# Mutating a nanobody against a periplasmic heavy metal sensor

The target is a periplasmic heavy metal sensor from Chlorobiales.

Target sequence: MKRIIFFSWLCLIAALPVQAQERTREGLDWTIQQLSARLKLTPEQEKKIEAIIYDTQEALKKDRESAEGNRWALMRAWRERIQEMDAKIESELQDEQKALYEELKKERRERMMQRIRERRGE

Starting nanobody, numbered sequentially along the chain: EVQLQASGGGLVQAGGSLRLSCAASGRSSSPYIIAWFRQAPGKEREFVTAILVRTGGTSYTDSVKGRFTISRDNAKNTVYLEMNSLKPEDTAVYYCATDNLFLWFWPGDPEDYNYWGQGTQVTVSS

The two are predicted to dock like this:
């Protein structure tokens, strides 16, 4: 019966470790504060973007575990997840906010390129 | 290419204060973010605080808010952690770290940082 399945699912969620739930909340709070300050988000936008970021962070954690220290696989997964996240975030933004978001994306790309150069010894 | 040197640890009584320093050296460009982590015996490293060097944005874990203050001296390329009202629960090895790919994401995951300083021991006696 559908109600029995629903109760079982809720019990499993409620059993999540308290420490893991606190760490996830801290990560969401920091990221939303930085984005809201940079993009001038409305409260409604903050709530929608928070969900997008939560899903991205959870996906990246699973990718890191699956990569088992393979740095190339991790960088590829990171790029794909971030591109998906960017598209979802941009769909919630107004044109002026999208321009501000492009500045953040540029900073992220410059940091990635600097990291690649340092590993090459350039 | 970045080397981090954490210093300033020691033994203090509960309620006391310490100032930790994290000095960056090497041929690298200026870091965007510097974070402090700590690790108590038998526990995983946990986030304490971070500073976005260029904007001044800071984050603190809840257990240290109001007691710890992070700051930077650009002229000395050094980050400071002022620790006040210390508790026995603050006893740990403190590490500073930099080079986080997720510049504006939550800074509290130690696996996101490439460069780490040697730790400095802080012991708070009851």
């Amino acid at each position: 019966m559908k109600r029995i399945i629903f109760f079982s699912w809720l019990c499993l969620i409620a059993a999540l470790p308290v420490q893991a739930q606190e760490r996830t909340r801290e990560g969401l709070d920091w990221t939303i504060q930085q984005l809201s300050a940079r993009l001038k988000l409305t409260p409604e936008q903050e709530k929608k973007i928070e969900a997008i970021i939560y899903d991205t962070q959870e996906a990246l954690k699973k990718d890191r575990e699956s990569a088992e220290g393979n740095r190339w696989a991790l960088m590829r997964a990171w790029r794909e997840r971030i591109q998906e996240m960017d598209a979802k975030i941009e769909s919630e933004l107004q044109d002026e906010q999208k321009a501000l978001y492009e500045e953040l994306k540029k900073e992220r790309r410059e940091r990635m390129m600097q990291r690649i150069r340092e590993r090459r010894g350039e | 290419e970045v080397q981090l040197q954490a210093s300033g640890g020691g033994l203090v009584q509960a309620g006391g204060s310490l100032r930790l320093s994290c000095a960056a050296s090497g041929r690298s460009s200026s870091p965007y973010i510097i974070a402090w982590f700590r690790q108590a015996p038998g526990k995983e490293r946990e986030f304490v605080t971070a500073i976005l060097v260029r904007t001044g944005g800071t984050s603190y874990t809840d257990s240290v808010k109001g007691r710890f203050t992070i700051s930077r001296d650009n002229a000395k390329n050094t980050v400071y952690l002022e620790m006040n009202s210390l508790k026995p629960e603050d006893t740990a090895v403190y590490y500073c770290a930099t080079d986080n790919l997720f510049l504006w994401f939550w800074p509290g995951d130690p696996e996101d940082y490439n460069y780490w300083g040697q730790g400095t021991q802080v012991t708070v006696s009851s």

All structures and outcomes here are computed predictions, not measurements.

## Variant 1

Q: The starting binder has no reliable placement on the target, so its contacts are unknown. Do you think the CDR3 mutations D99V and W104F push predicted affinity up or down?

A: Neither, it seems, and the start remains the running best. F104 sits against target I53, T56, Q57, L60 and I82, with a backbone hydrogen bond to T31, while V99 grazes target Q34. These contacts do not explain the level result.

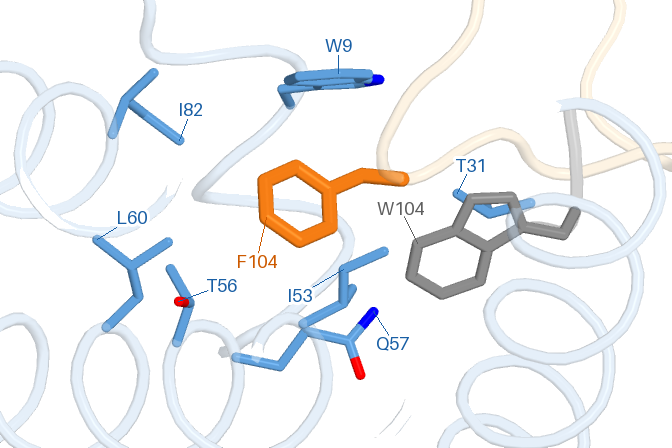
W104F near target T31, I53, L60 and I82, with the old binder laid onto the new pose (old side chain gray, new orange, target residues blue). The close-ups each come from a single predicted structure, whose polar contacts are dashed; the text goes by what most predictions agree on, which may be fewer bonds.

## Variant 2

Q: G57S in CDR2 and P107Y in CDR3, again at positions with unknown contacts: keep or toss?

A: Keep; predicted binding improves greatly, making this the running best. S57 hydrogen-bonds to target W30 and Q34. Y107 lies against target G27 and W30 and hydrogen-bonds to the backbone of E26. Holding W30 from two loops may anchor the binder, though neither mutation can be credited alone.

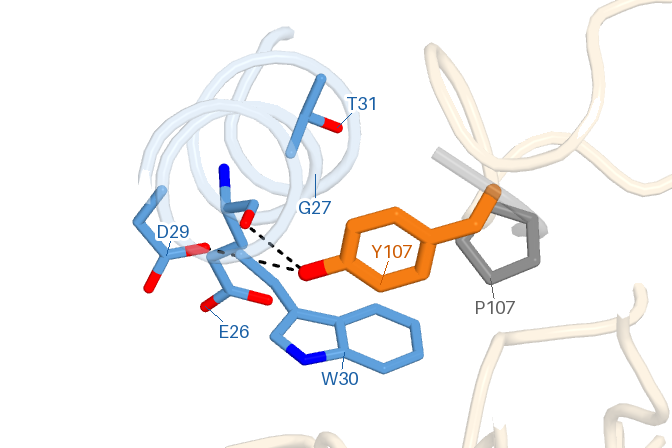
P107Y with target E26, G27 and W30.

## Variant 3

Q: Binder I33, in CDR1, touches target W30. W104 contacts target T31, Q34 and L104. Give me a call on I33R with W104Y: keep, cut or indifferent?

A: Cut; predicted binding is far worse, and no reliable complex forms. A charge at 33 or a hydroxyl at 104 may be costly to bury against largely nonpolar neighbors.

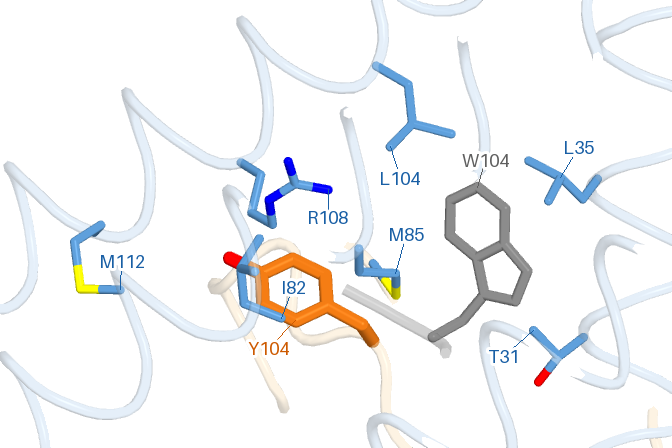
W104Y laid onto the earlier pose, near target T31, L35 and L104.

## Variant 4

Q: Binder S59, in CDR2, rests on target W30, while P110 in CDR3 makes no lasting contact. What's the binding verdict on S59Y with P110W?

A: Unfavorable: much weaker predicted binding. Y59 reaches target G27 and W30, and W110 finds no steady partner. Elsewhere, binder N114 leaves target R115. The contacts explain little of the drop; losing the proline may loosen CDR3.

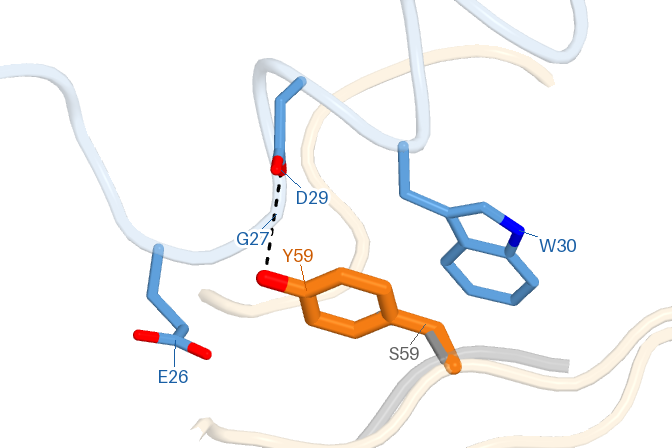
S59Y with target E26, G27, D29 and W30.

## Variant 5

Q: In CDR3, F105 contacts target T31, L35, I53, M85 and L104, and W106 covers target I53, T56, Q57, L60, I82 and M85. True or false: F105G with W106Y boosts predicted affinity.

A: False; predicted affinity falls sharply, and the binder's placement becomes uncertain. Glycine removes one ring, and tyrosine makes the other smaller and more polar, probably leaving this hydrophobic surface poorly filled.

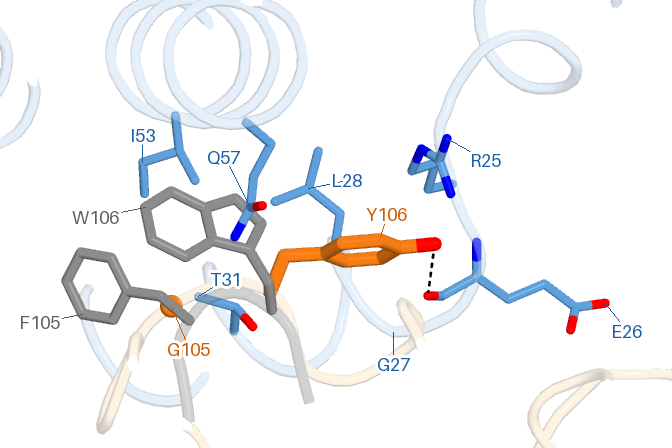
F105G and W106Y with target T31, I53 and Q57.

## Variant 6

Q: Binder Y32 (CDR1) touches target E107 and R111. In CDR2, I51 grazes target W30, and L52 meets W30 and Q34. L101 (CDR3) contacts target M75, W78, M112 and R115. Would you expect Y32K, I51M, L52Q and L101W to move affinity up or down?

A: Far down, in the prediction, with no dependable pose. Lysine may repel target R111, or tryptophan may crowd the leucine's site, but the effects cannot be separated.

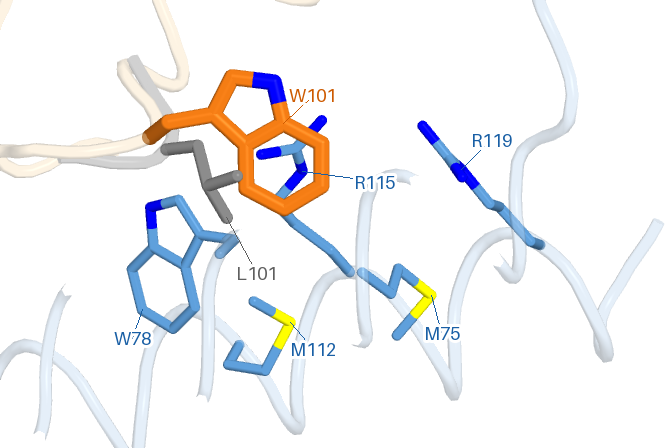
L101W with target M75, W78, M112 and R115.

## Variant 7

Q: In CDR3, N100 brushes target R115, and D109 forms a salt bridge with target R64. N100Y with D109L: keep or toss?

A: Toss; modelled binding worsens greatly, and the pose is lost. Leucine cannot pair with arginine's charge, a plausible cause, although the bulkier residue at 100 could also disturb the loop.

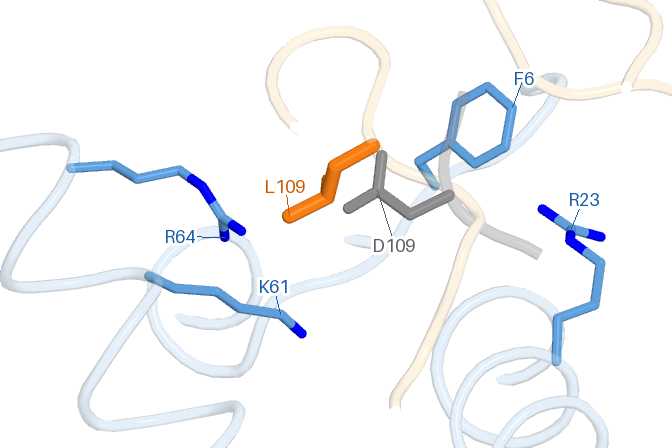
D109L with target K61 and R64.

## Variant 8

Q: Binder R27, in CDR1, forms a salt bridge with target E118, and F105 sits among target L35, I53, M85 and L104. Your call on R27N with F105N: keep, cut or indifferent?

A: Cut; expected binding is far weaker, with no trustworthy placement. A small polar amide probably serves the hydrophobic site at 105 poorly, and the missing charge pair may add to the cost.

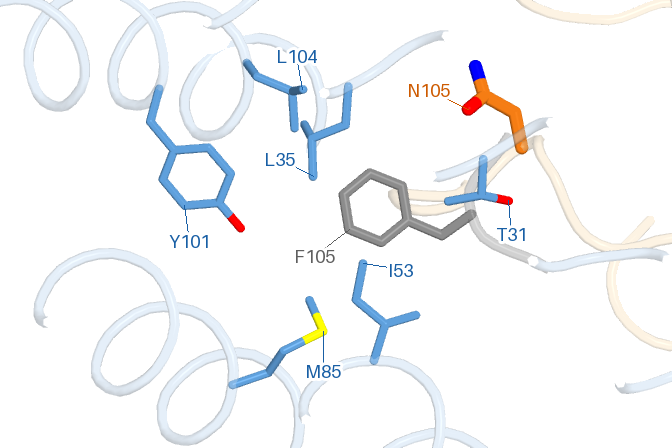
F105N laid onto the earlier pose, among target L35, I53, M85 and Y101.

## Variant 9

Q: Binder W106 covers the patch around target L60 and I82, and Y107 engages target E26, G27 and W30. What's the binding verdict on W106Y with Y107P?

A: Unfavorable: predicted binding is much weaker, and the binder no longer settles into a pose. Restoring the starting proline removes a ring from target W30 and constrains the backbone, which may matter alongside the change at 106.

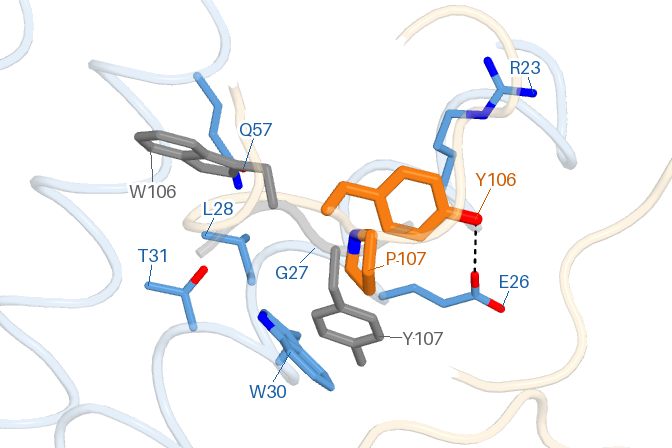
W106Y and Y107P with target G27, W30 and Q57.

## Variant 10

Q: In CDR2, L52 leans on target W30 and Q34, while T58 only skims W30. True or false: L52P with T58Q raises predicted affinity.

A: False; predicted affinity drops steeply, and no convincing complex emerges. Proline may both distort CDR2 and take away leucine's cover of target W30.

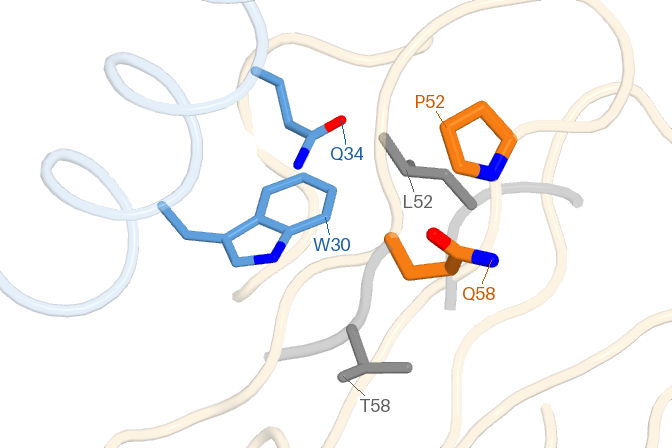
L52P and T58Q with target W30 and Q34.

## Variant 11

Q: Binder D99 forms a salt bridge with target R111 and a backbone hydrogen bond with R115. L101, W106 and Y107 sit by target W78, L60 and W30, respectively. In your opinion, do D99S, L101V, W106N and Y107P send affinity up or down?

A: Down, by a large predicted margin, and the pose changes. S99 has no steady partner, V101 grazes target Q34, N106 grazes target R23, and P107 rests on target W30. CDR3 has probably lost too much bulk and charge to hold its place.

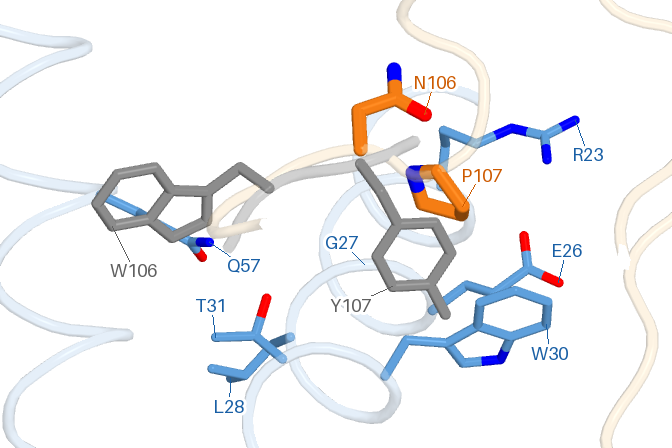
W106N and Y107P with target R23, G27 and W30.

## Variant 12

Q: Binder V53 (CDR2) has no lasting contact. In CDR3, W106 covers the target's L60 patch, Y107 meets target W30, and N114 touches target R115. V53L, W106Y, Y107P and N114S: keep or toss?

A: Toss; predicted binding is far worse, with no reliable pose. W106Y and Y107P give the same result in variant 9, so that pair probably suffices to explain it.

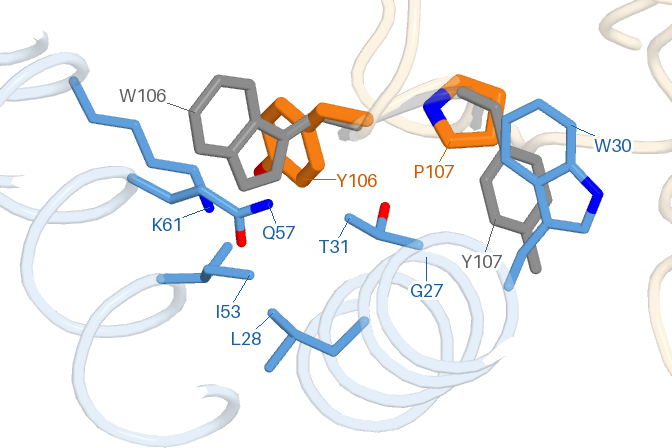
W106Y and Y107P with target W30, I53 and Q57.

## Variant 13

Q: Binder L52 contacts target W30 and Q34, while G108 in CDR3 has no steady partner. Make the call on L52V with G108E: keep, cut or indifferent?

A: Cut; computed binding is much weaker. V52 keeps target W30 but loses Q34, E108 touches target G27, and binder F102 leaves target L60. Valine may be too short, or glutamate unwelcome near the target's acidic E26 and D29.

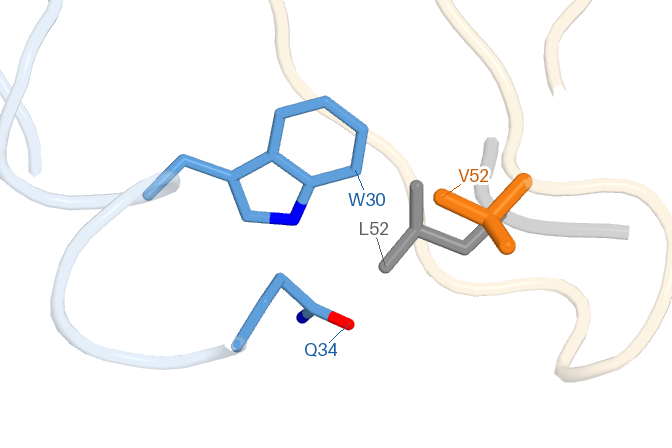
L52V with target W30 and Q34.

## Variant 14

Q: In CDR3, L101 contacts target M75, W78, M112 and R115, and L103 touches target R108. What's the binding verdict on L101I with L103G?

A: Favorable: stronger predicted binding, and a new running best. I101 holds target W78, and G103 grazes target R111. Binder W104 gains target L35, and D99 switches its salt bridge from target R111 to R119. The mutated residues touch less than before, so their contacts do not explain the gain; glycine may let the loop settle better.

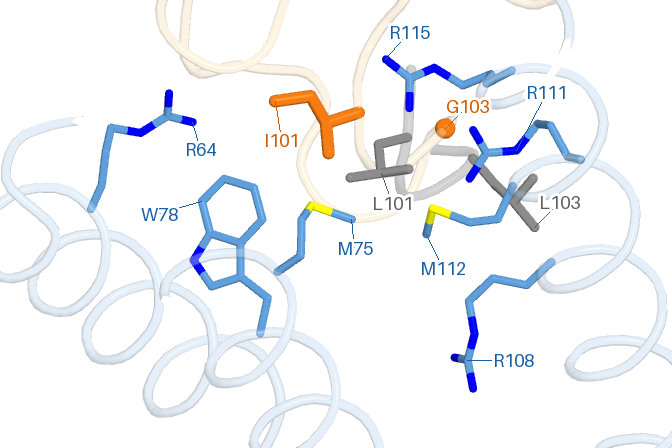
L101I and L103G with target W78, R108 and R111.

## Variant 15

Q: Binder S57 hydrogen-bonds to target W30, I101 touches target W78, and F102 meets target L60 and W78. Y107 engages target E26, G27, L28 and W30. True or false: S57Y, I101D, F102L and Y107N increase predicted affinity.

A: False; predicted affinity falls a long way, and the placement becomes unreliable. Likely causes include a charge beside target W78 and a disrupted grip on W30.

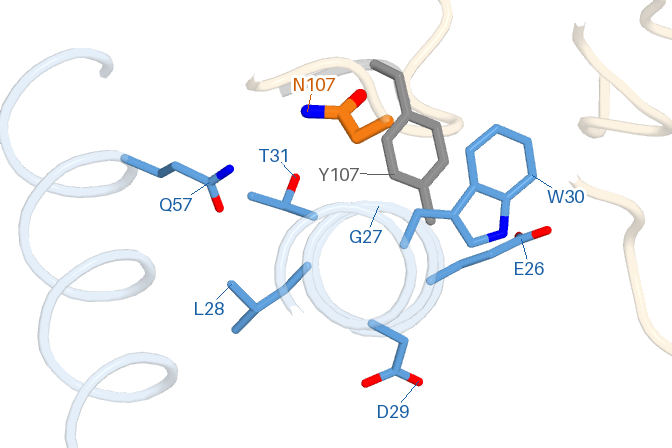
Y107N with target E26, G27, L28 and W30.

## Variant 16

Q: Binder F102 touches target L60 and W78, and W104 meets target T31, Q34, L35 and L104. W106 spans the patch including target I53, L60 and I82, while G108 lacks a steady contact. Which way do you think F102M, W104F, W106F and G108R push affinity?

A: Up, in the prediction, making this the running best. M102 contacts target W78, I82 and R108. F104 keeps its predecessor's neighbors and adds target W30, while F106 retains target Q57, L60 and I82. Binder R108 touches target G27. Smaller nonpolar side chains may fit together better, and arginine may suit the acidic stretch nearby, but no mutation is isolated.

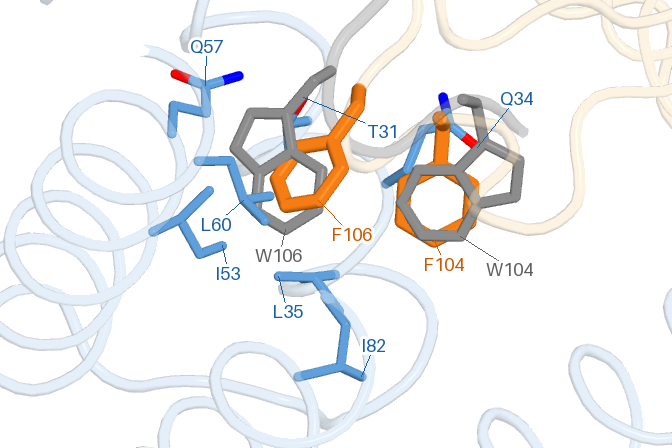
W104F and W106F with target T31, Q34, L35, Q57, L60 and I82.

## What this target wants from a binder

The best design overall is variant 16, predicted to bind far better than the start. It carries G57S, L101I, F102M, L103G, W104F, W106F, P107Y and G108R.

Final sequence: EVQLQASGGGLVQAGGSLRLSCAASGRSSSPYIIAWFRQAPGKEREFVTAILVRTGSTSYTDSVKGRFTISRDNAKNTVYLEMNSLKPEDTAVYYCATDNIMGFFFYRDPEDYNYWGQGTQVTVSS

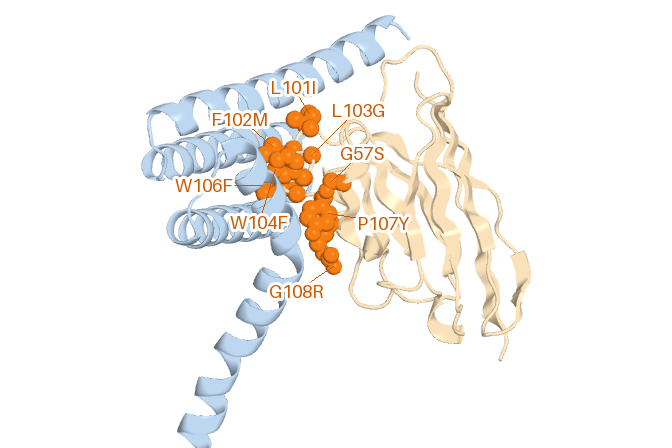
The final complex, with the target pale blue, the binder pale orange and side chains that differ from the start as orange spheres.

Because mutations always come in groups here, preferences at single positions are inferences.

The predictions favor a hydrophobic CDR3 against the target's helices. Binder I101 and M102 cover target W78, and phenylalanines at 104 to 106 spread over target L35, I53, L60, I82 and M85. Position 103 appears to need no side chain.

They also favor surrounding target W30 with aliphatic binder residues at 33 and 52, a small hydrogen-bonding residue at 57 and tyrosine at 107. At the edges, binder aspartates 99 and 109 pair with target R115 and R64.

The predictions argue against small or polar residues at binder positions 105 and 106, charge or great bulk at 101, and replacing L52, Y107 or D109.